User: How does a nanobody grip a site where oily side chains and exposed backbone lie among charges of both signs? The target is a putative bacterial pterin-4-alpha-carbinolamine dehydratase.

Target sequence: MATPVVLSNDDIANRLGVNSQWELKDNKLYRRLMFEDFIHAFGFMAQIAMVAEKINHHPEWANVYRTVDIYLTTHDAGGVSEKDFELLAKIEQLIGQP

Starting nanobody: EVQLLESGGGEVQPGGSLRLSCAASGFTISSYYTSWYRQAPGKQREWVSYINPGGRTDYAESVKGRFTISRDNAKNTLYLQMSSLRAEDTAVYYCAKLRETPFVELTEDGVDVWGQGTLVTVKP

Predicted starting complex, target first:
């Protein structure tokens, strides 16, 4: 299987844009989310887990009560790749579709 | 057009109290999550409290026990009763209508409409 290509910091910045709620942190895409309560945080994580399994790309994340911290990176590539942006787009879709 | 207009801000001594009001128009306040946020100088805007359609409330840990969110459905108005105020409560306070999504999100990303803000200054 082909290893995904690591994106440069310039490519990452261009893809995120100036208004993105994601940032580059420790060479990973990072976002903190805060939900109504634990059940809603867990429900969100369960829905993302289903998407992550379908595309075979999984987040590094932690949950404390209503807070979810999400890091996206591609371990095989050693950095942020197109797979991370694919998952990012799915996460954003779940957070707030028009 | 959805609008939110805050009032009631001002200067207060430490340990004092203030009541903020937010008059809502263009939507029924009891049909949505509505919230207060605040932005201290040099800091990011942070969530303070919400009230949901069913009347359930919750608070950021930093204000729990000191602030009370409420609403008057007849006046379509949201309130924040603040007591035991501290210098660190100094901020512009914003009323907000949250987006109607499967997982209501309390950071700024979850806000549909912002009010203009009202300044609360707690003297050192």
């Amino acid at each position: 299987m082909a290893t995904p290509v690591v994106l440069s910091n310039d490519d990452i910045a261009n893809r995120l844009g100036v208004n993105s709620q994601w940032e580059l942190k420790d060479n990973k895409l990072y976002r903190r989310l805060m939900f109504e309560d634990f059940i809603h945080a867990f429900g969100f994580m369960a829905q993302i887990a289903m998407v992550a399994e379908k595309i075979n790309h999984h987040p590094e994340w932690a949950n404390v009560y209503r807070t979810v911290d999400i890091y996206l990176t591609t371990h095989d590539a050693g950095g942020v790749s197109e797979k991370d942006f694919e998952l990012l787009a799915k996460i954003e879709q779940l957070i707030g579709q028009p | 057009e959805v609008q939110l207009l805050e009032s009631g801000g001002g200067e207060v001594q430490p340990g004092g109290s203030l009541r903020l009001s937010c008059a809502a128009s263009g939507f029924t306040i009891s049909s949505y999550y509505t919230s207060w946020y605040r932005q201290a100088p040099g800091k990011q805007r942070e969530w303070v409290s919400y009230i949901n359609p069913g009347g359930r409330t919750d608070y950021a840990e930093s204000v729990k026990g000191r602030f009370t969110i409420s609403r008057d459905n007849a006046k379509n108005t949201l309130y924040l009763q603040m007591s035991s105020l501290r210098a660190e409560d100094t901020a512009v306070y914003y009323c907000a209508k949250l987006r109607e999504t499967p997982f209501v999100e309390l950071t700024e990303d979850g806000v549909d409409v912002w009010g203009q803000g009202t300044l609360v200054t707690v003297k050192p």

Advisor: It has to cover the nonpolar surface while giving partners to the polar groups it buries. Every structure and outcome here is computed, and none is measured. Numbering is sequential along each chain, not by an antibody scheme.

Initially, the binder's Y33, Y50 and R56 surround target E36, and its W47 and D58 meet target R66. In CDR3, F103 lies against target F35, H40, G43, F44, Q47 and L94, while L106 pairs backbones with target M34.

User: Is the candidate with Y50→N, R56→H and D109→N a stronger binder than the start?

Advisor: No, it is predicted to be much weaker. The changes remove the ring resting on target E36, the arginine pairing with target E36 and D37, and the acid pairing with target R31. No reliable pose emerges. Lost charge pairing is a plausible cause, but no single change can be blamed.

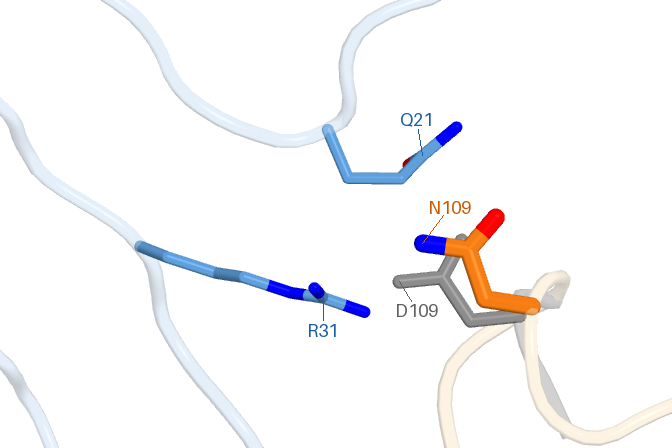
D109→N overlaid on the earlier pose near target Q21 and R31, with the old side chain gray, the new one orange and target residues blue. Each close-up shows one of several predicted models, with close polar atoms joined by dashes; some don't hold up in repeat predictions, and the text doesn't count them.

User: Does T101→P make the binder stick better?

Advisor: No, it worsens predicted binding. T101 in CDR3 only grazes target I95 and G96, and the proline's placement is uncertain. Proline may restrict the loop unfavorably.

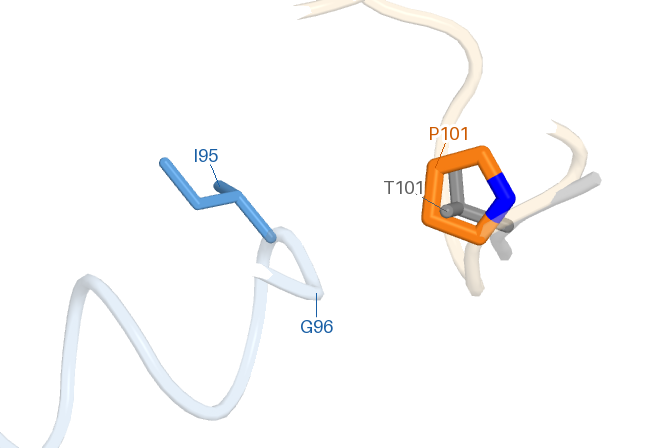
T101→P beside target I95 and G96.

User: What are R56→S and F103→L likely to do to binding?

Advisor: They are expected to diminish it greatly. Serine cannot form salt bridges with target E36 and D37, and leucine offers less surface to the patch around target F35 and F44. Either loss could matter, and the model settles on no dependable arrangement.

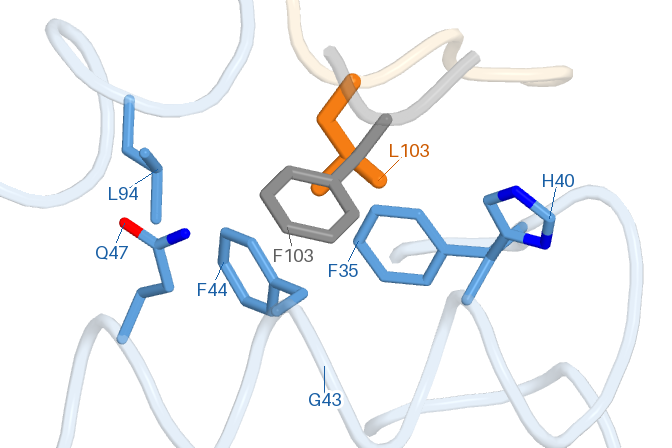
F103→L overlaid on the earlier pose, with target F35, F44 and L94.

User: Predict the effect of D109→Y on complex formation.

Advisor: Complex formation is predicted to be favored, making this the running best. The CDR3 tyrosine still rests on target Q21 but gives up the hydrogen bond to it and the salt bridge to target R31. Binder E105 takes over that bridge, losing its bond to target M34's backbone. The handover may make the aspartate dispensable.

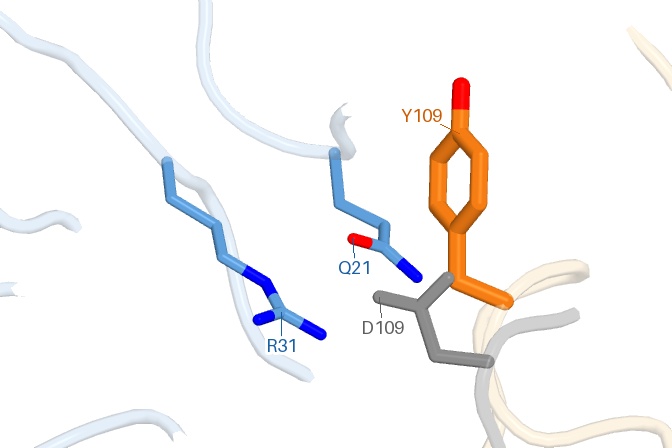
D109→Y beside target Q21 and R31.

User: What do P102→I and E105→D do to affinity?

Advisor: They sharply reduce predicted affinity. P102 hardly meets target L94, whereas E105 reaches target R31 and lies on L33. A shorter acid might fall short, or losing proline might reshape CDR3, but there is no trustworthy pose to tell.

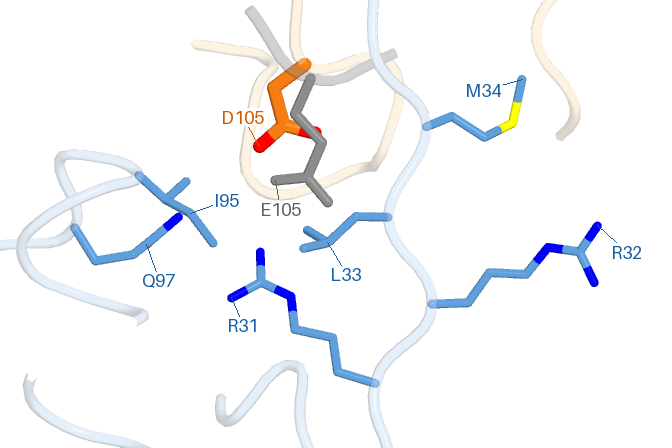
E105→D overlaid on the earlier pose, near target R31, L33 and M34.

User: Is the candidate with Y50→I and F103→V stronger than the running best?

Advisor: No, it is modelled as far weaker, with its position unresolved. Isoleucine lacks the hydroxyl for bonding to target E36's backbone, and valine is small for the patch around target F35 and F44. Losing either ring could be costly.

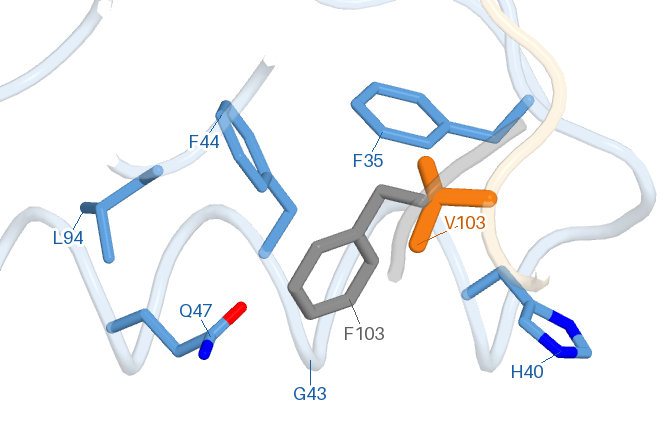
F103→V with target F35, F44 and L94.

User: Do Y50→K, F103→M and Y109→D make the binder stick better?

Advisor: No, predicted binding is much worse. Flexible chains replace the rings against target E36 and F35, and aspartate returns where tyrosine meets target Q21. The new contacts are uncertain, but the start accommodates that aspartate, so suspicion falls on the other changes.

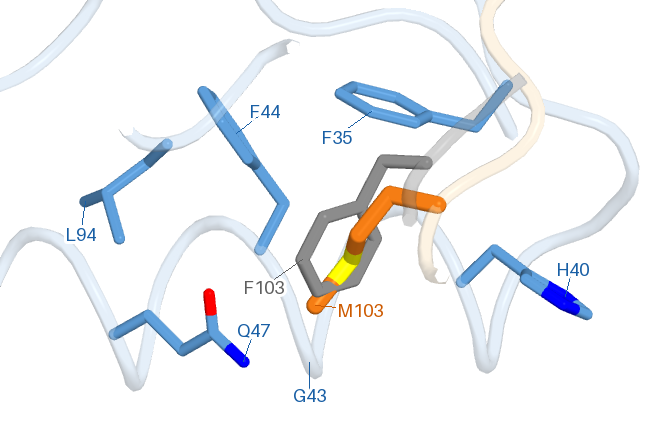
F103→M with target F35, F44 and L94.

User: What are Y33→R and R99→T likely to do?

Advisor: They are expected to diminish binding greatly. In CDR1, R33 replaces a hydrogen bond to target E36 with a salt bridge. In CDR3, T99 loses the arginine's bond to target G96's backbone. Binder T107 also leaves target M34. Adding a charge pair evidently does not guarantee a net gain.

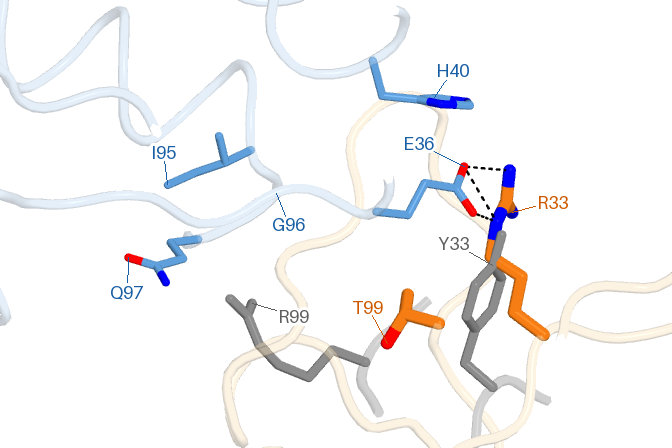
Y33→R and R99→T with target E36 and G96.

User: Predict the effect of E105→L on complex formation.

Advisor: It is predicted to be strongly disfavored. Leucine keeps contact with target L33 and adds F35, while binder V104 gains a backbone bond to target E36. However, the salt bridge to target R31 disappears, which may outweigh those gains in this version of the loop.

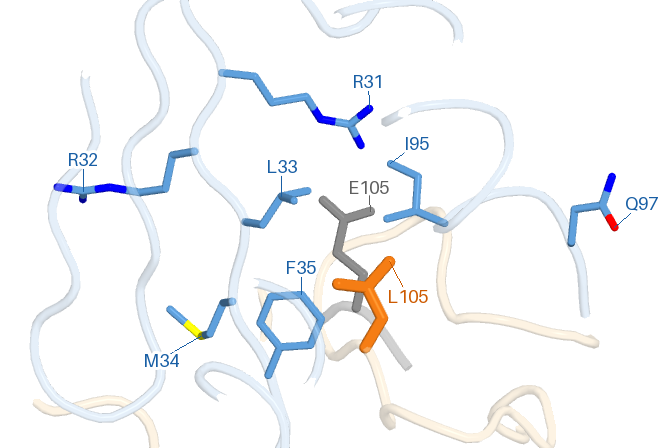
E105→L with target R31, L33 and F35.

User: What does E105→R do to affinity?

Advisor: It greatly reduces predicted affinity, and no convincing pose remains. A positive charge replaces the partner of target R31, so repulsion is a reasonable guess.

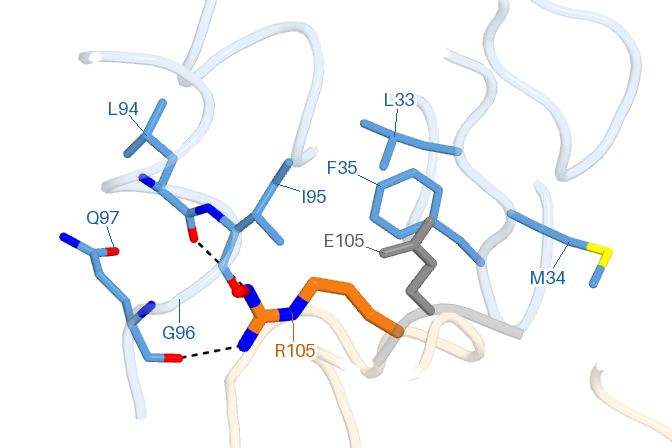
E105→R near target L33, F35 and I95.

User: Is the candidate with R56→K and D58→F a stronger binder?

Advisor: No, it is computed to be far weaker. In the running best, these CDR2 residues pair with target D37 and R66 respectively. Lysine keeps the charge with different geometry, while phenylalanine removes the acid. Disrupted pairing seems likely, though the new contacts cannot be assigned.

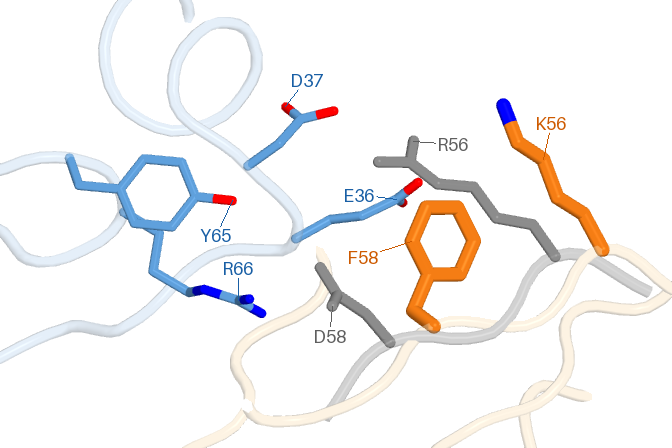
R56→K and D58→F with target E36, D37, Y65 and R66.

User: Do R99→Y, T101→A and F103→I make the binder stick better?

Advisor: No, they make predicted binding much worse. Y99 rests on target P98 instead of bonding to G96's backbone, and A101 stays peripheral. I103 retains target F35, F44 and L94 but misses H40, G43 and Q47, suggesting that it underfills the patch. Its share of the loss is not isolated.

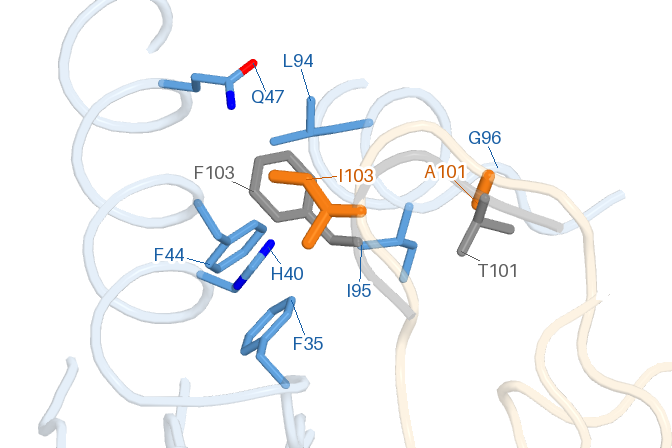
F103→I and T101→A with target F35, F44, L94 and G96.

User: What are V104→P and Y109→M likely to do?

Advisor: A steep drop in binding is expected, with no clear docking arrangement. V104 skims target M34, F35 and E36, where proline could distort the loop and cannot donate a backbone hydrogen bond. Methionine also replaces the ring against target Q21.

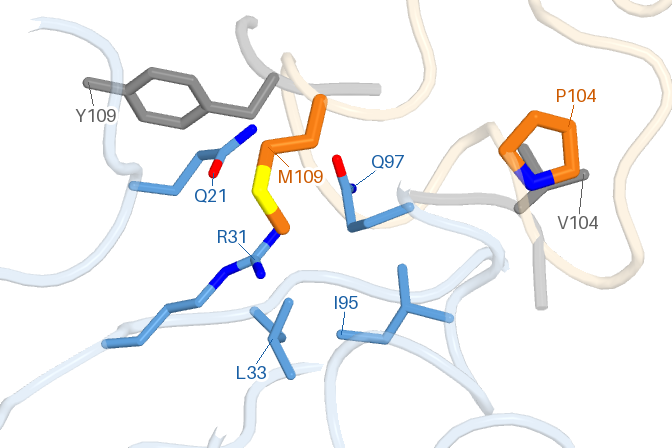
V104→P and Y109→M overlaid on the earlier pose, with target Q21, R31 and L33.

User: Predict the effect of P102→R, V104→G and E105→L on complex formation.

Advisor: It is predicted to be favored, and this candidate becomes the running best. Positions 102 and 104, previously marginal, now engage: R102 lies along target Q97 and pairs with its backbone, and G104 bonds to target E36's backbone. L105 trades the bridge to target R31 for packing against L33 and F35, while binder Y109 shifts from target Q21 toward G96.

The same leucine is harmful alone, so its neighbors matter. Perhaps removing proline and adding glycine lets CDR3 settle with less strain.

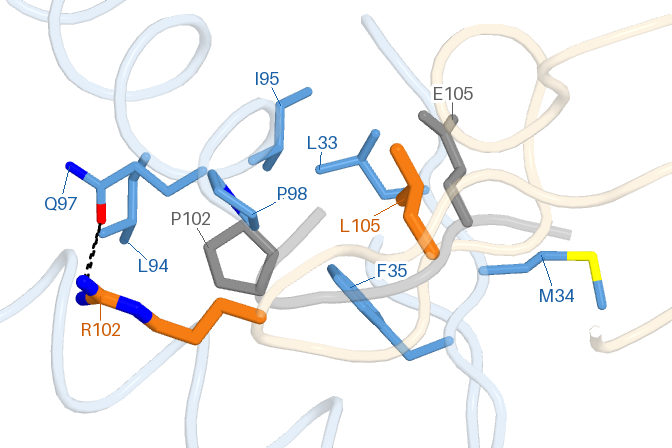
P102→R and E105→L with target L33, F35 and Q97.

User: What do E100→P and Y109→R do to affinity?

Advisor: They raise predicted affinity, and both carry forward. R109 exchanges the tyrosine's packing against target I95 and G96 for a salt bridge to target E92 and a bond to its backbone. Position 100 only brushes target P98 either way. The new pairing, a stiffer loop or both could help.

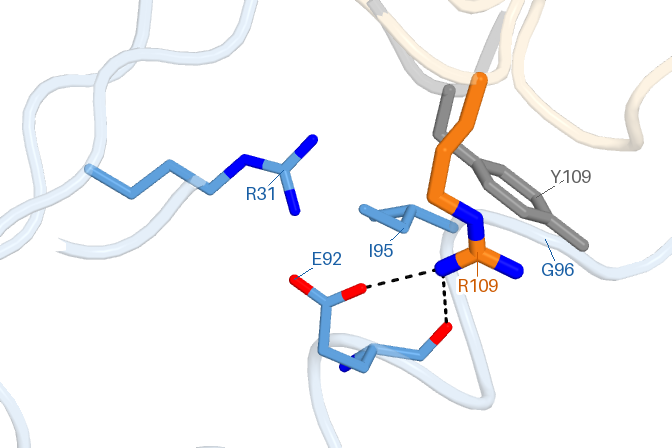
Y109→R with target R31, E92, I95 and G96.

User: Is the candidate with R56→H and R102→Q stronger than the running best?

Advisor: No, it is predicted to be much weaker. H56 loses the bridges to target E36 and D37, and Q102 lets go of target Q97. Binder Y50 also loses its bond to target E36's backbone, so both loops appear to loosen.

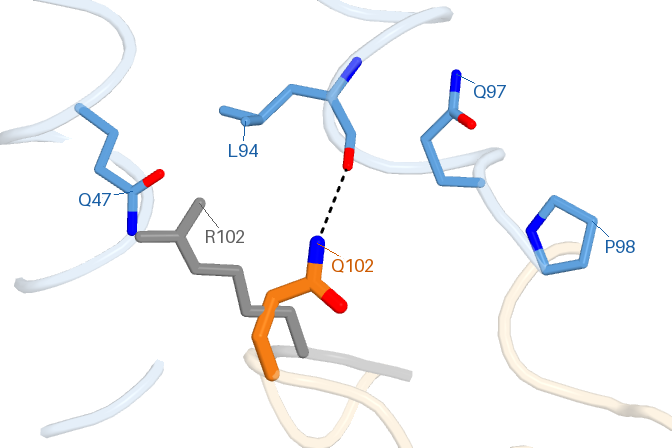
R102→Q near target L94 and Q97.

User: Do Y59→R and R109→D make the binder stick better?

Advisor: Yes, predicted binding improves, giving a new running best. D109 gives up pairing with target E92, now an unfavorably close like charge, and returns to target Q21 and R31. Binder T107 also bonds to target R31. Position 59 in CDR2 only grazes target R66 before and after. These contacts do not clearly explain the gain.

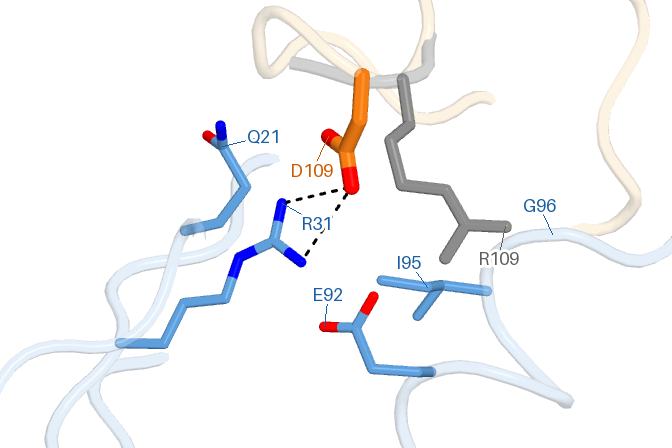
R109→D with target Q21, R31 and E92.

User: What is G104→R likely to do to binding?

Advisor: It is expected to diminish it greatly. Arginine keeps the backbone bond to target E36, adds a salt bridge there and leans on target H40. Meanwhile, binder F103 loses target H40, and binder D58 loses its bond to target Y65. The bulk may disturb neighboring contacts more than the charge repays.

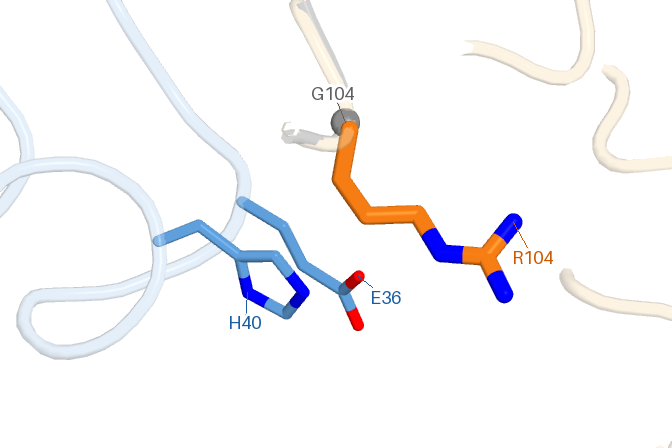
G104→R with target E36 and H40.

User: Predict the effect of F103→Y on complex formation.

Advisor: It is predicted to be disfavored. The ring keeps target F35, H40, G43 and F44 but loses Q47 and L94, and binder T107 no longer bonds to target R31. The added hydroxyl probably fits this largely nonpolar patch less well.

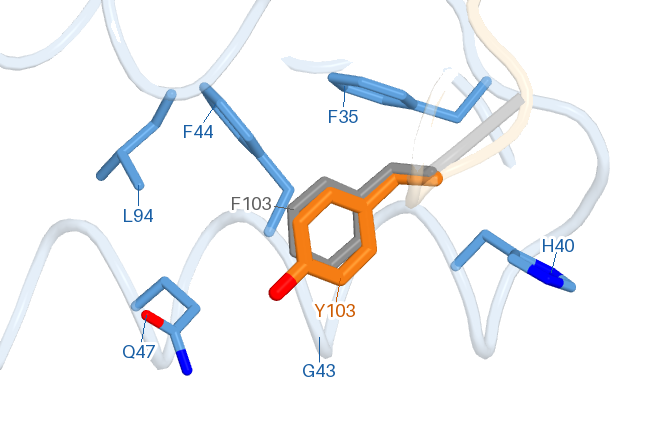
F103→Y with target F35, F44, Q47 and L94.

User: Which design is best overall?

Advisor: The one that differs from the start by Y59→R, E100→P, P102→R, V104→G and E105→L. It is predicted to bind far better, with a confidently modelled interface.

Final sequence: EVQLLESGGGEVQPGGSLRLSCAASGFTISSYYTSWYRQAPGKQREWVSYINPGGRTDRAESVKGRFTISRDNAKNTLYLQMSSLRAEDTAVYYCAKLRPTRFGLLTEDGVDVWGQGTLVTVKP

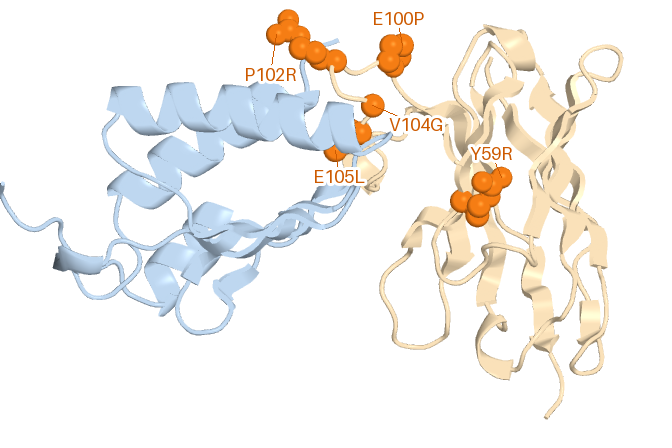
The final complex, with the target pale blue, the binder pale orange and side chains that differ from the start as orange spheres.

User: What does this target want from a binder?

Advisor: The predictions favor a CDR3 that sets F103 against target F35, F44 and L94, and pairs the backbones of R102, G104 and L106 with target Q97, E36 and M34 respectively. Nonpolar L105 is favored only alongside R102 and G104. Around that core, the preferred designs keep binder Y33, Y50 and positive R56 at target E36, aromatic W47 and acidic D58 at target R66, and R99 near target G96. Binder position 109 accepts different chemistries depending on context.

The predictions argue against replacing F103, even with tyrosine, and against proline at binder position 101 or arginine at 104 or 105. Candidates altering Y50 or R56 also fare badly, though always with other changes present. An extra salt bridge appears to be worth little if it unsettles the surrounding fit.